# Shaping a minibinder against a plant C2 domain protein

The binder covers a surface made mostly of β-strands and their connecting loops on a C2 domain-containing protein from the olive family, Oleaceae. It is an 83-residue minibinder whose second strand pairs with a target strand, while its first and second helices rest on the neighboring surface.

Target sequence: MVEEEPRAYLSVRLILARDIDGATMNLNGYRRRYQAILWVCPGDEYITDIAFGLPNPCWNCTSQFSIGIYEPYFLHVEVYRIGSKLDPGTSNGIVLVGKTRIPVPKLDHKICGSYVLVRPNYDAASGSGCIAEGQVVIGMETGRL

Starting binder: GESKIYIIVLVDYDEDGNPLVTFAIFEFESDEELADYLEHLRQAFGPEGRIVVYEMESEEEAQEKVEDLYMREYERAARRARQ

In silico complex, binder last:
């Protein structure tokens, strides 16, 4: 039997994204599909169901991660738009809408915040590295296992 | 106390030295609640990590300023990474 280090949990509630994906002219706002991927440790990812609707898709979902109690951790969040033939502006498939990296709260703590999403700036004319657009509203709680 | 709106910017670096900038909008109900959160954040970062706090008059002001403040702090972090 392998003896494991003391463990903690991180509980994450991804409530909604706000004001995302605004650069695209989508006159009907119709049925855009958004999925988020959350993780603390690579290879242990939580993938949400698809949420619908521009610009404030709502998941209101909860995920739980096992973490150690002696190290600083970060929650990584990536939001993607899933392309659809019914939405001609999305024929390029799955596109990163934005991402953020959030420090996990200290053990036995709870915090809720609105975290700004950033994405790479693909406009070669600007040469800028990133675009900040939209946020995710996330509650986090840590406790002992 | 009256709640206040803050933009809190967390600046760190990845293992290649590229800036990692996290930008958050918070509403705290007291100065004590903010101070407790900032103390937590300082314990989570290494010696090169940085926390910047902007107090806003409203959530509307925070939304109006977030992109400019993000770029300002990102550029500042990128300059430090090259030193």
């Amino acid at each position: 039997m392998v003896e494991e280090e003391p463990r903690a949990y991180l509980s994450v509630r991804l409530i909604l994204a706000r004001d995302i994906d605004g650069a695209t002219m989508n006159l009907n706002g119709y049925r855009r599909r958004y999925q988020a991927i959350l993780w603390v440790c690579p290879g242990d990812e939580y993938i949400t169901d698809i949420a619908f609707g521009l610009p404030n898709p709502c998941w209101n979902c909860t995920s739980q991660f096992s973490i150690g109690i002696y190290e600083p951790y970060f929650l990584h969040v990536e939001v993607y738009r899933i392309g659809s033939k019914l939405d001609p502006g999305t024929s390029n498939g799955i596109v990163l809408v934005g991402k953020t990296r959030i420090p996990v709260p200290k053990l036995d703590h709870k915090i809720c915040g609105s975290y700004v999403l950033v994405r790479p700036n693909y406009d070669a004319a600007s040469g800028s590295g990133c675009i900040a657009e939209g946020q995710v509203v996330i509650g986090m709680e840590t406790g002992r296992l | 106390g009256e709640s206040k709106i803050y933009i809190i910017v967390l600046v760190d670096y990845d293992e290649d030295g590229n800036p990692l900038v996290t930008f958050a909008i918070f509403e705290f109900e007291s100065d004590e609640e903010l101070a407790d959160y900032l103390e937590h954040l300082r314990q989570a970062f290494g010696p090169e990590g940085r926390i910047v706090v902007y107090e806003m008059e409203s959530e509307e002001e925070a939304q109006e300023k977030v992109e400019d403040l993000y770029m300002r702090e990102y550029e500042r972090a990128a300059r430090r990474a090259r030193q």

All structures and outcomes here are computed, not measured, with each verdict drawn from a predicted interface.

## Step 1. What happens when binder Ala24 becomes Glu?

Predicted affinity falls, so the starting design stays. Ala24, on the second strand, lies against target Tyr115, while the mutant has no reliable placement. A longer, charged side chain probably fits poorly beside that aromatic ring.

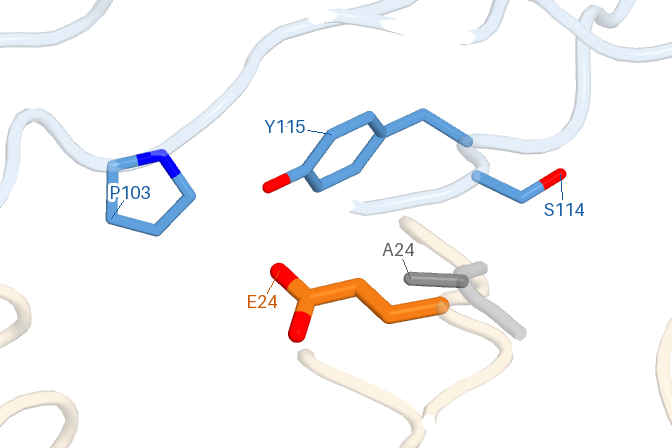
Ala24 to Glu near target Pro103, Ser114 and Tyr115, with the old side chain gray, the new one orange and target residues blue. Throughout, dashed lines are the polar contacts of just the one model drawn; some don't hold up in repeat predictions, and the text doesn't count them.

## Step 2. How do Ile25 to Leu and Tyr70 to Gln fare together?

The calculation strongly disfavors the pair, and both are dropped. Binder Ile25 shares a backbone hydrogen bond with target Ser114, and Tyr70, on the second helix, covers target Val118 and Ala132. The variant's position is uncertain. Altered branching on the strand, loss of the ring, or both could be responsible.

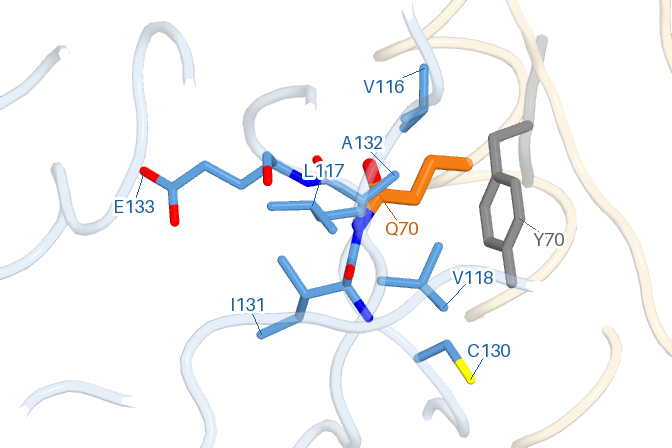
Tyr70 to Gln, overlaid on the earlier design's pose, near target Val118, Cys130 and Ala132.

## Step 3. What about Phe26 to Asn with His40 to Arg?

This is a much poorer predicted binder and is set aside. Binder Phe26 nestles against target Ile111, Cys112, Gly113 and Tyr115. His40, on the first helix, hydrogen-bonds to the backbone of target Val104 and Lys106. No dependable complex emerges. Polar Asn may serve the largely nonpolar patch badly, but the mutations cannot be judged separately.

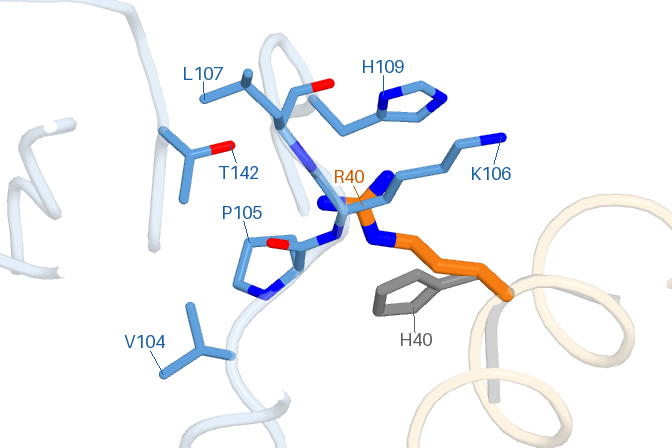
His40 to Arg, overlaid on the earlier design's pose, beside target Val104, Pro105 and Lys106.

## Step 4. What follows from Phe23 to Trp and Ile25 to Gln?

Predicted affinity falls steeply, and neither is kept. These binder positions pair through their backbones with target Val116 and Ser114, respectively, and Phe23 also leans on Val116. The variant cannot be placed with confidence. Extra bulk or new polarity may disturb the strand pairing.

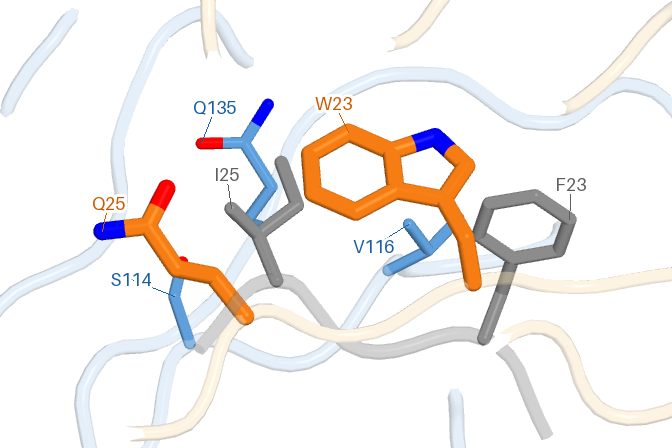
Phe23 to Trp and Ile25 to Gln near target Ser114, Val116 and Gln135.

## Step 5. How does the calculation treat Phe28 to Trp?

It disfavors the mutation, so Phe stays. This second-strand residue only grazes target Ile111, whereas Trp makes fuller contact, and binder Tyr74 now reaches target Cys130. These added contacts do not explain the loss.

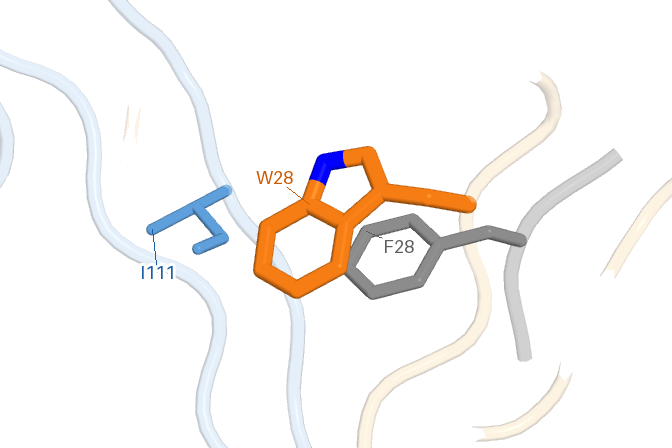
Phe28 to Trp beside target Ile111.

## Step 6. What does Ile25 to Asn do?

It is predicted to be very harmful, and Ile is retained. Ile25 pairs with target Ser114, but Asn leaves the binding arrangement unresolved. Although that hydrogen bond uses only backbone atoms, the side chain matters, perhaps because β-branched Ile supports a strand far better than Asn does.

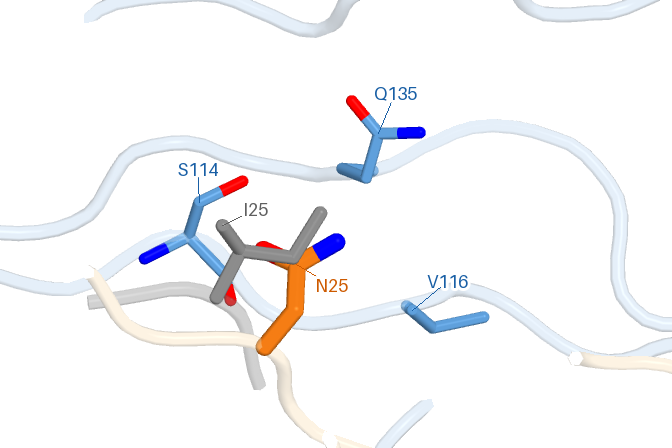
Ile25 to Asn near target Ser114, Val116 and Gln135.

## Step 7. What comes of Phe45 to Val with Glu67 to Phe?

Predicted affinity rises sharply, making this the best design so far. In a binder loop, Val45 gives up the contact Phe made with target Phe74. On the second helix, Phe67 meets target Ala132, as Glu did. Binder Tyr74 gains target Cys130, while binder Asp12 loses its salt bridge to target Arg101 and binder Val66 parts from target Val116. A ring plausibly suits nonpolar Ala132 better than a carboxylate, though neither mutation is tested alone.

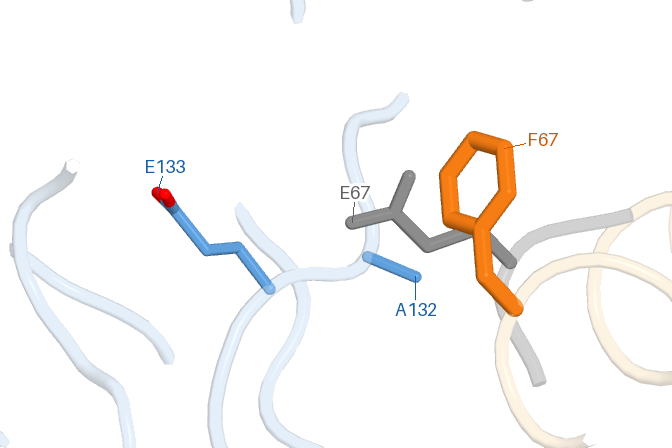
Glu67 to Phe beside target Ala132 and Glu133.

## Step 8. Where do Ile25 to Ala and His40 to Phe lead?

They give a far poorer predicted binder than the step 7 design, which stands. Binder Ile25 pairs with target Ser114, and His40 bonds to the backbone of target Val104. The variant yields no trustworthy model. Ala may weaken the strand, and the Phe ring lacks histidine's hydrogen-bonding nitrogens, so either could contribute.

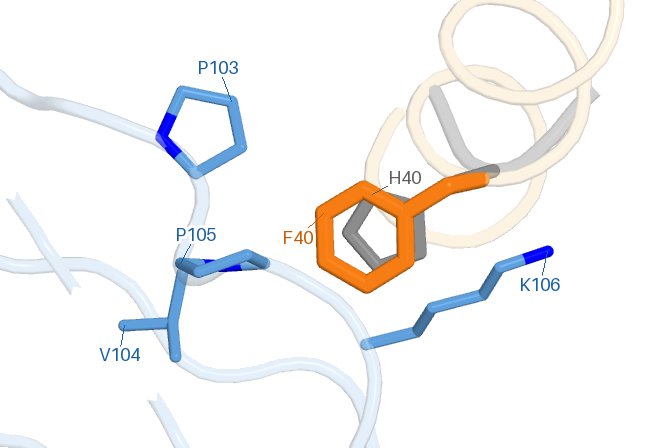
His40 to Phe, overlaid on the earlier design's pose, near target Val104, Pro105 and Lys106.

## Step 9. What is the effect of Gln63 to Ser?

The mutation is predicted to be harmful and is dropped. From the second helix, Gln63 hydrogen-bonds to target Gln135, while Ser makes no lasting target contact. Ser is also polar, but probably too short to span the gap.

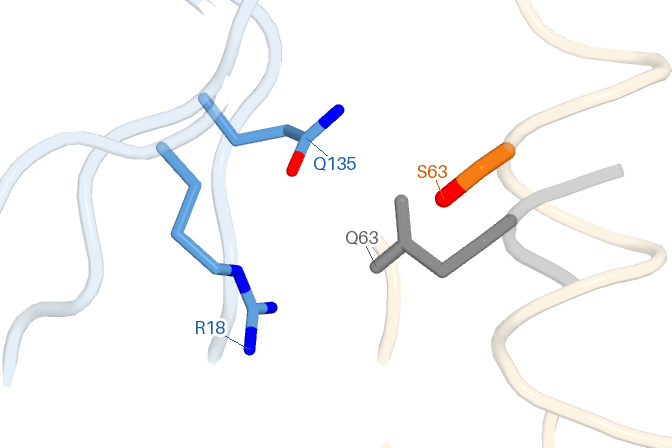
Gln63 to Ser near target Arg18 and Gln135.

## Step 10. How does Phe26 to Trp turn out?

It is heavily disfavored by the calculation, so Phe remains. Phe fits against target Ile111, Cys112, Gly113 and Tyr115, whereas the Trp variant finds no convincing position. The larger ring system may not fit so close to the target strand.

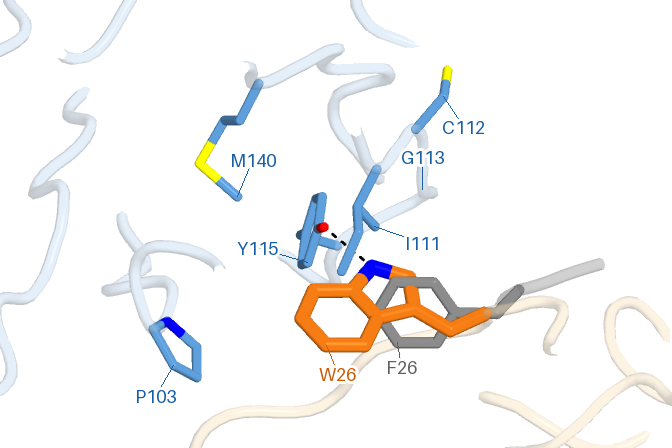
Phe26 to Trp among target Ile111, Cys112, Gly113 and Tyr115.

## Step 11. What if binder Leu10 becomes Ile?

Predicted affinity falls a long way, and Leu is kept. Both side chains reach from the first strand to target Pro103, so the contacts leave the loss unexplained. Moving the branch point may upset the local fit.

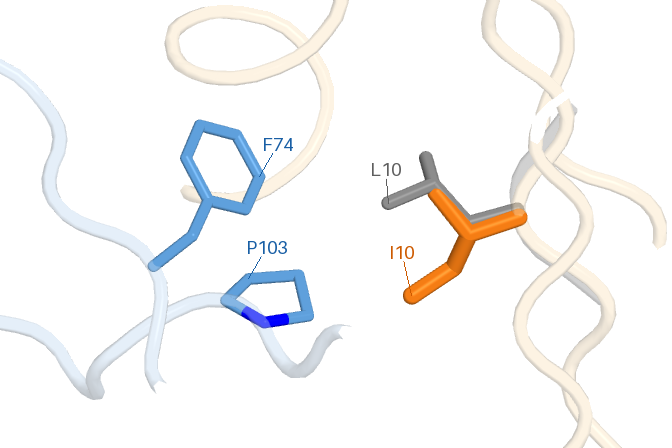
Leu10 to Ile near target Phe74 and Pro103.

## Step 12. How do Leu10 to Trp and Glu59 to Tyr perform?

Together they are predicted to be very harmful, and both are discarded. Trp10 keeps target Pro103 and adds Tyr115. On the second helix, Glu59 only brushes target Arg18, while Tyr59 touches and hydrogen-bonds to target Ser114. Binder Ala44 gains target Pro103, but binder Asp36 loses a salt bridge to target Lys106. Strain from the bulky rings might outweigh the new contacts.

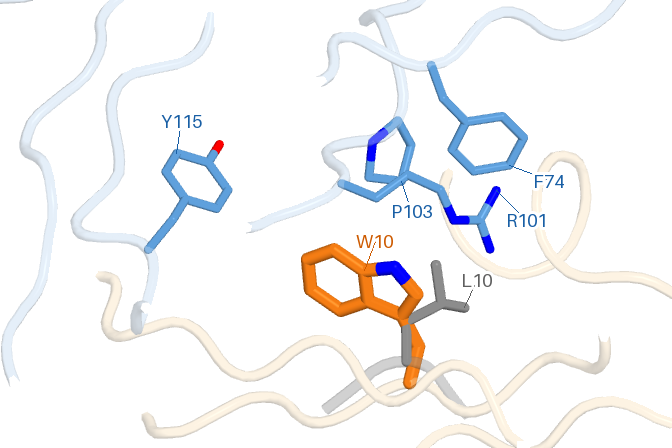
Leu10 to Trp near target Phe74, Arg101, Pro103 and Tyr115.

## Step 13. What does Phe23 to Trp do by itself?

The result is a much poorer predicted binder, leaving the best design so far unchanged. Phe23 touches target Val116 and pairs with its backbone, but with Trp the placement is doubtful. This mutation, also part of step 4, is therefore costly alone, possibly through crowding.

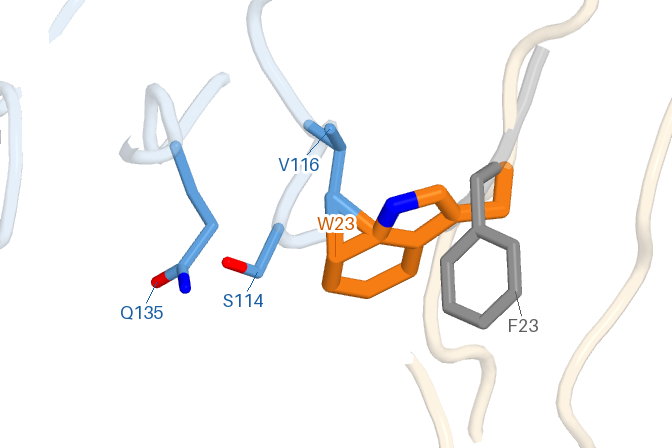
Phe23 to Trp near target Ser114, Val116 and Gln135.

## Step 14. What happens with Ala44 to His?

The calculation favors it, and it is carried forward. Ala44, on the first helix, hardly reaches target Pro72 and Phe74. His settles against both, adds target Pro103 and hydrogen-bonds to the backbone of target Tyr73. Its polar ring seems to fill spare room, outweighing the loss of the salt bridge between binder Asp36 and target Lys106.

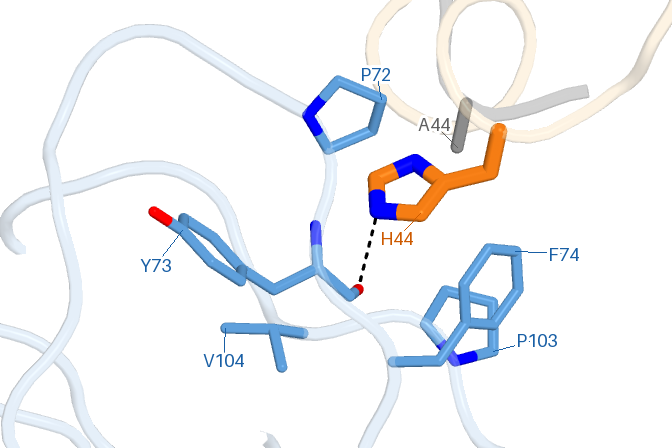
Ala44 to His beside target Pro72, Tyr73, Phe74 and Pro103.

## Step 15. What about Thr22 to Gln with His40 to Asp?

Predicted affinity falls, so the step 14 design holds. On the second strand, Gln22 preserves Thr's hydrogen bond to the backbone of target Arg101 and also rests against that residue. Asp40 keeps its hold on target Lys106 but loses the Val104 backbone bond and the Pro105 contact. Binder His44 now bonds to that Val104 backbone, and Asp36 regains its salt bridge. Poorer coverage of the target loop may be the cost, though Gln22 could share the blame.

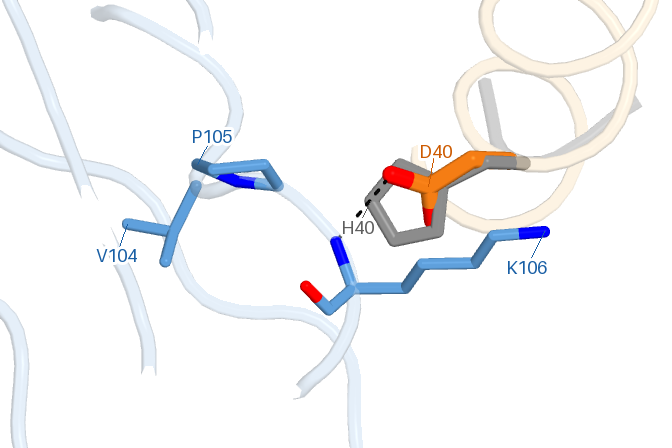
His40 to Asp beside target Val104, Pro105 and Lys106.

## Step 16. How do Phe23 to Ala and Ala35 to Glu fare?

The pair is predicted to be helpful, and both are kept. Ala23 retains the backbone bond and contact with target Val116. Position 35, on the first helix, has no consistent target contact before or after. Binder Val66 and Tyr70 gain target Val116, and Phe67 gains target Gln135. Removing the ring may let the second helix draw closer, although a contribution from Glu35 cannot be excluded.

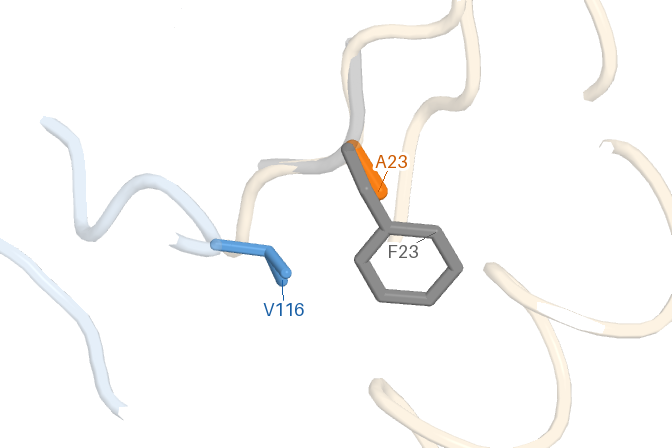
Phe23 to Ala beside target Val116.

## Which design ranks highest?

The step 16 design does, and it is a far better predicted binder than the start. It carries Phe23 to Ala, Ala35 to Glu, Ala44 to His, Phe45 to Val and Glu67 to Phe, and its interface is modelled with confidence.

Final binder: GESKIYIIVLVDYDEDGNPLVTAAIFEFESDEELEDYLEHLRQHVGPEGRIVVYEMESEEEAQEKVFDLYMREYERAARRARQ

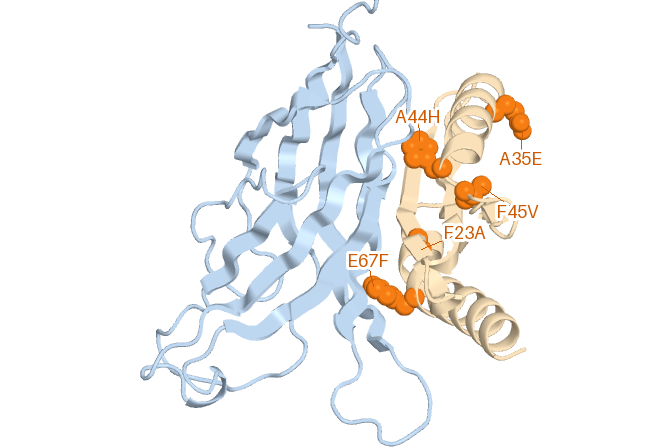
The whole final complex, with the target pale blue, the binder pale orange and side chains that differ from the start as orange spheres.

## What does this target want from a binder?

The predictions favor a binder strand paired with target Ser114 and Val116. Along it they prefer small side chains at 23 and 24, β-branched Ile at 25, and Phe at 26 and 28 against target Ile111. On the first strand, Leu10 suits target Pro103.

On the first helix, they favor rings that can also hydrogen-bond: His40 at the target's Val104 to Lys106 loop, and His44 near target Pro72 to Phe74. On the second, they favor Gln63, long enough to reach target Gln135, and aromatic Phe67 and Tyr70 over target Val116 and Ala132. The support for Ala23, His40, Phe67 and Tyr70 comes from paired mutations, so their individual roles are less certain.

The calculations argue against Trp at binder positions 23, 26 or 28, Glu at 24, Asn at 25, Ile at 10 and Ser at 63. They appear to reward side chains that match the available space, since added contacts alone do not reliably raise predicted affinity.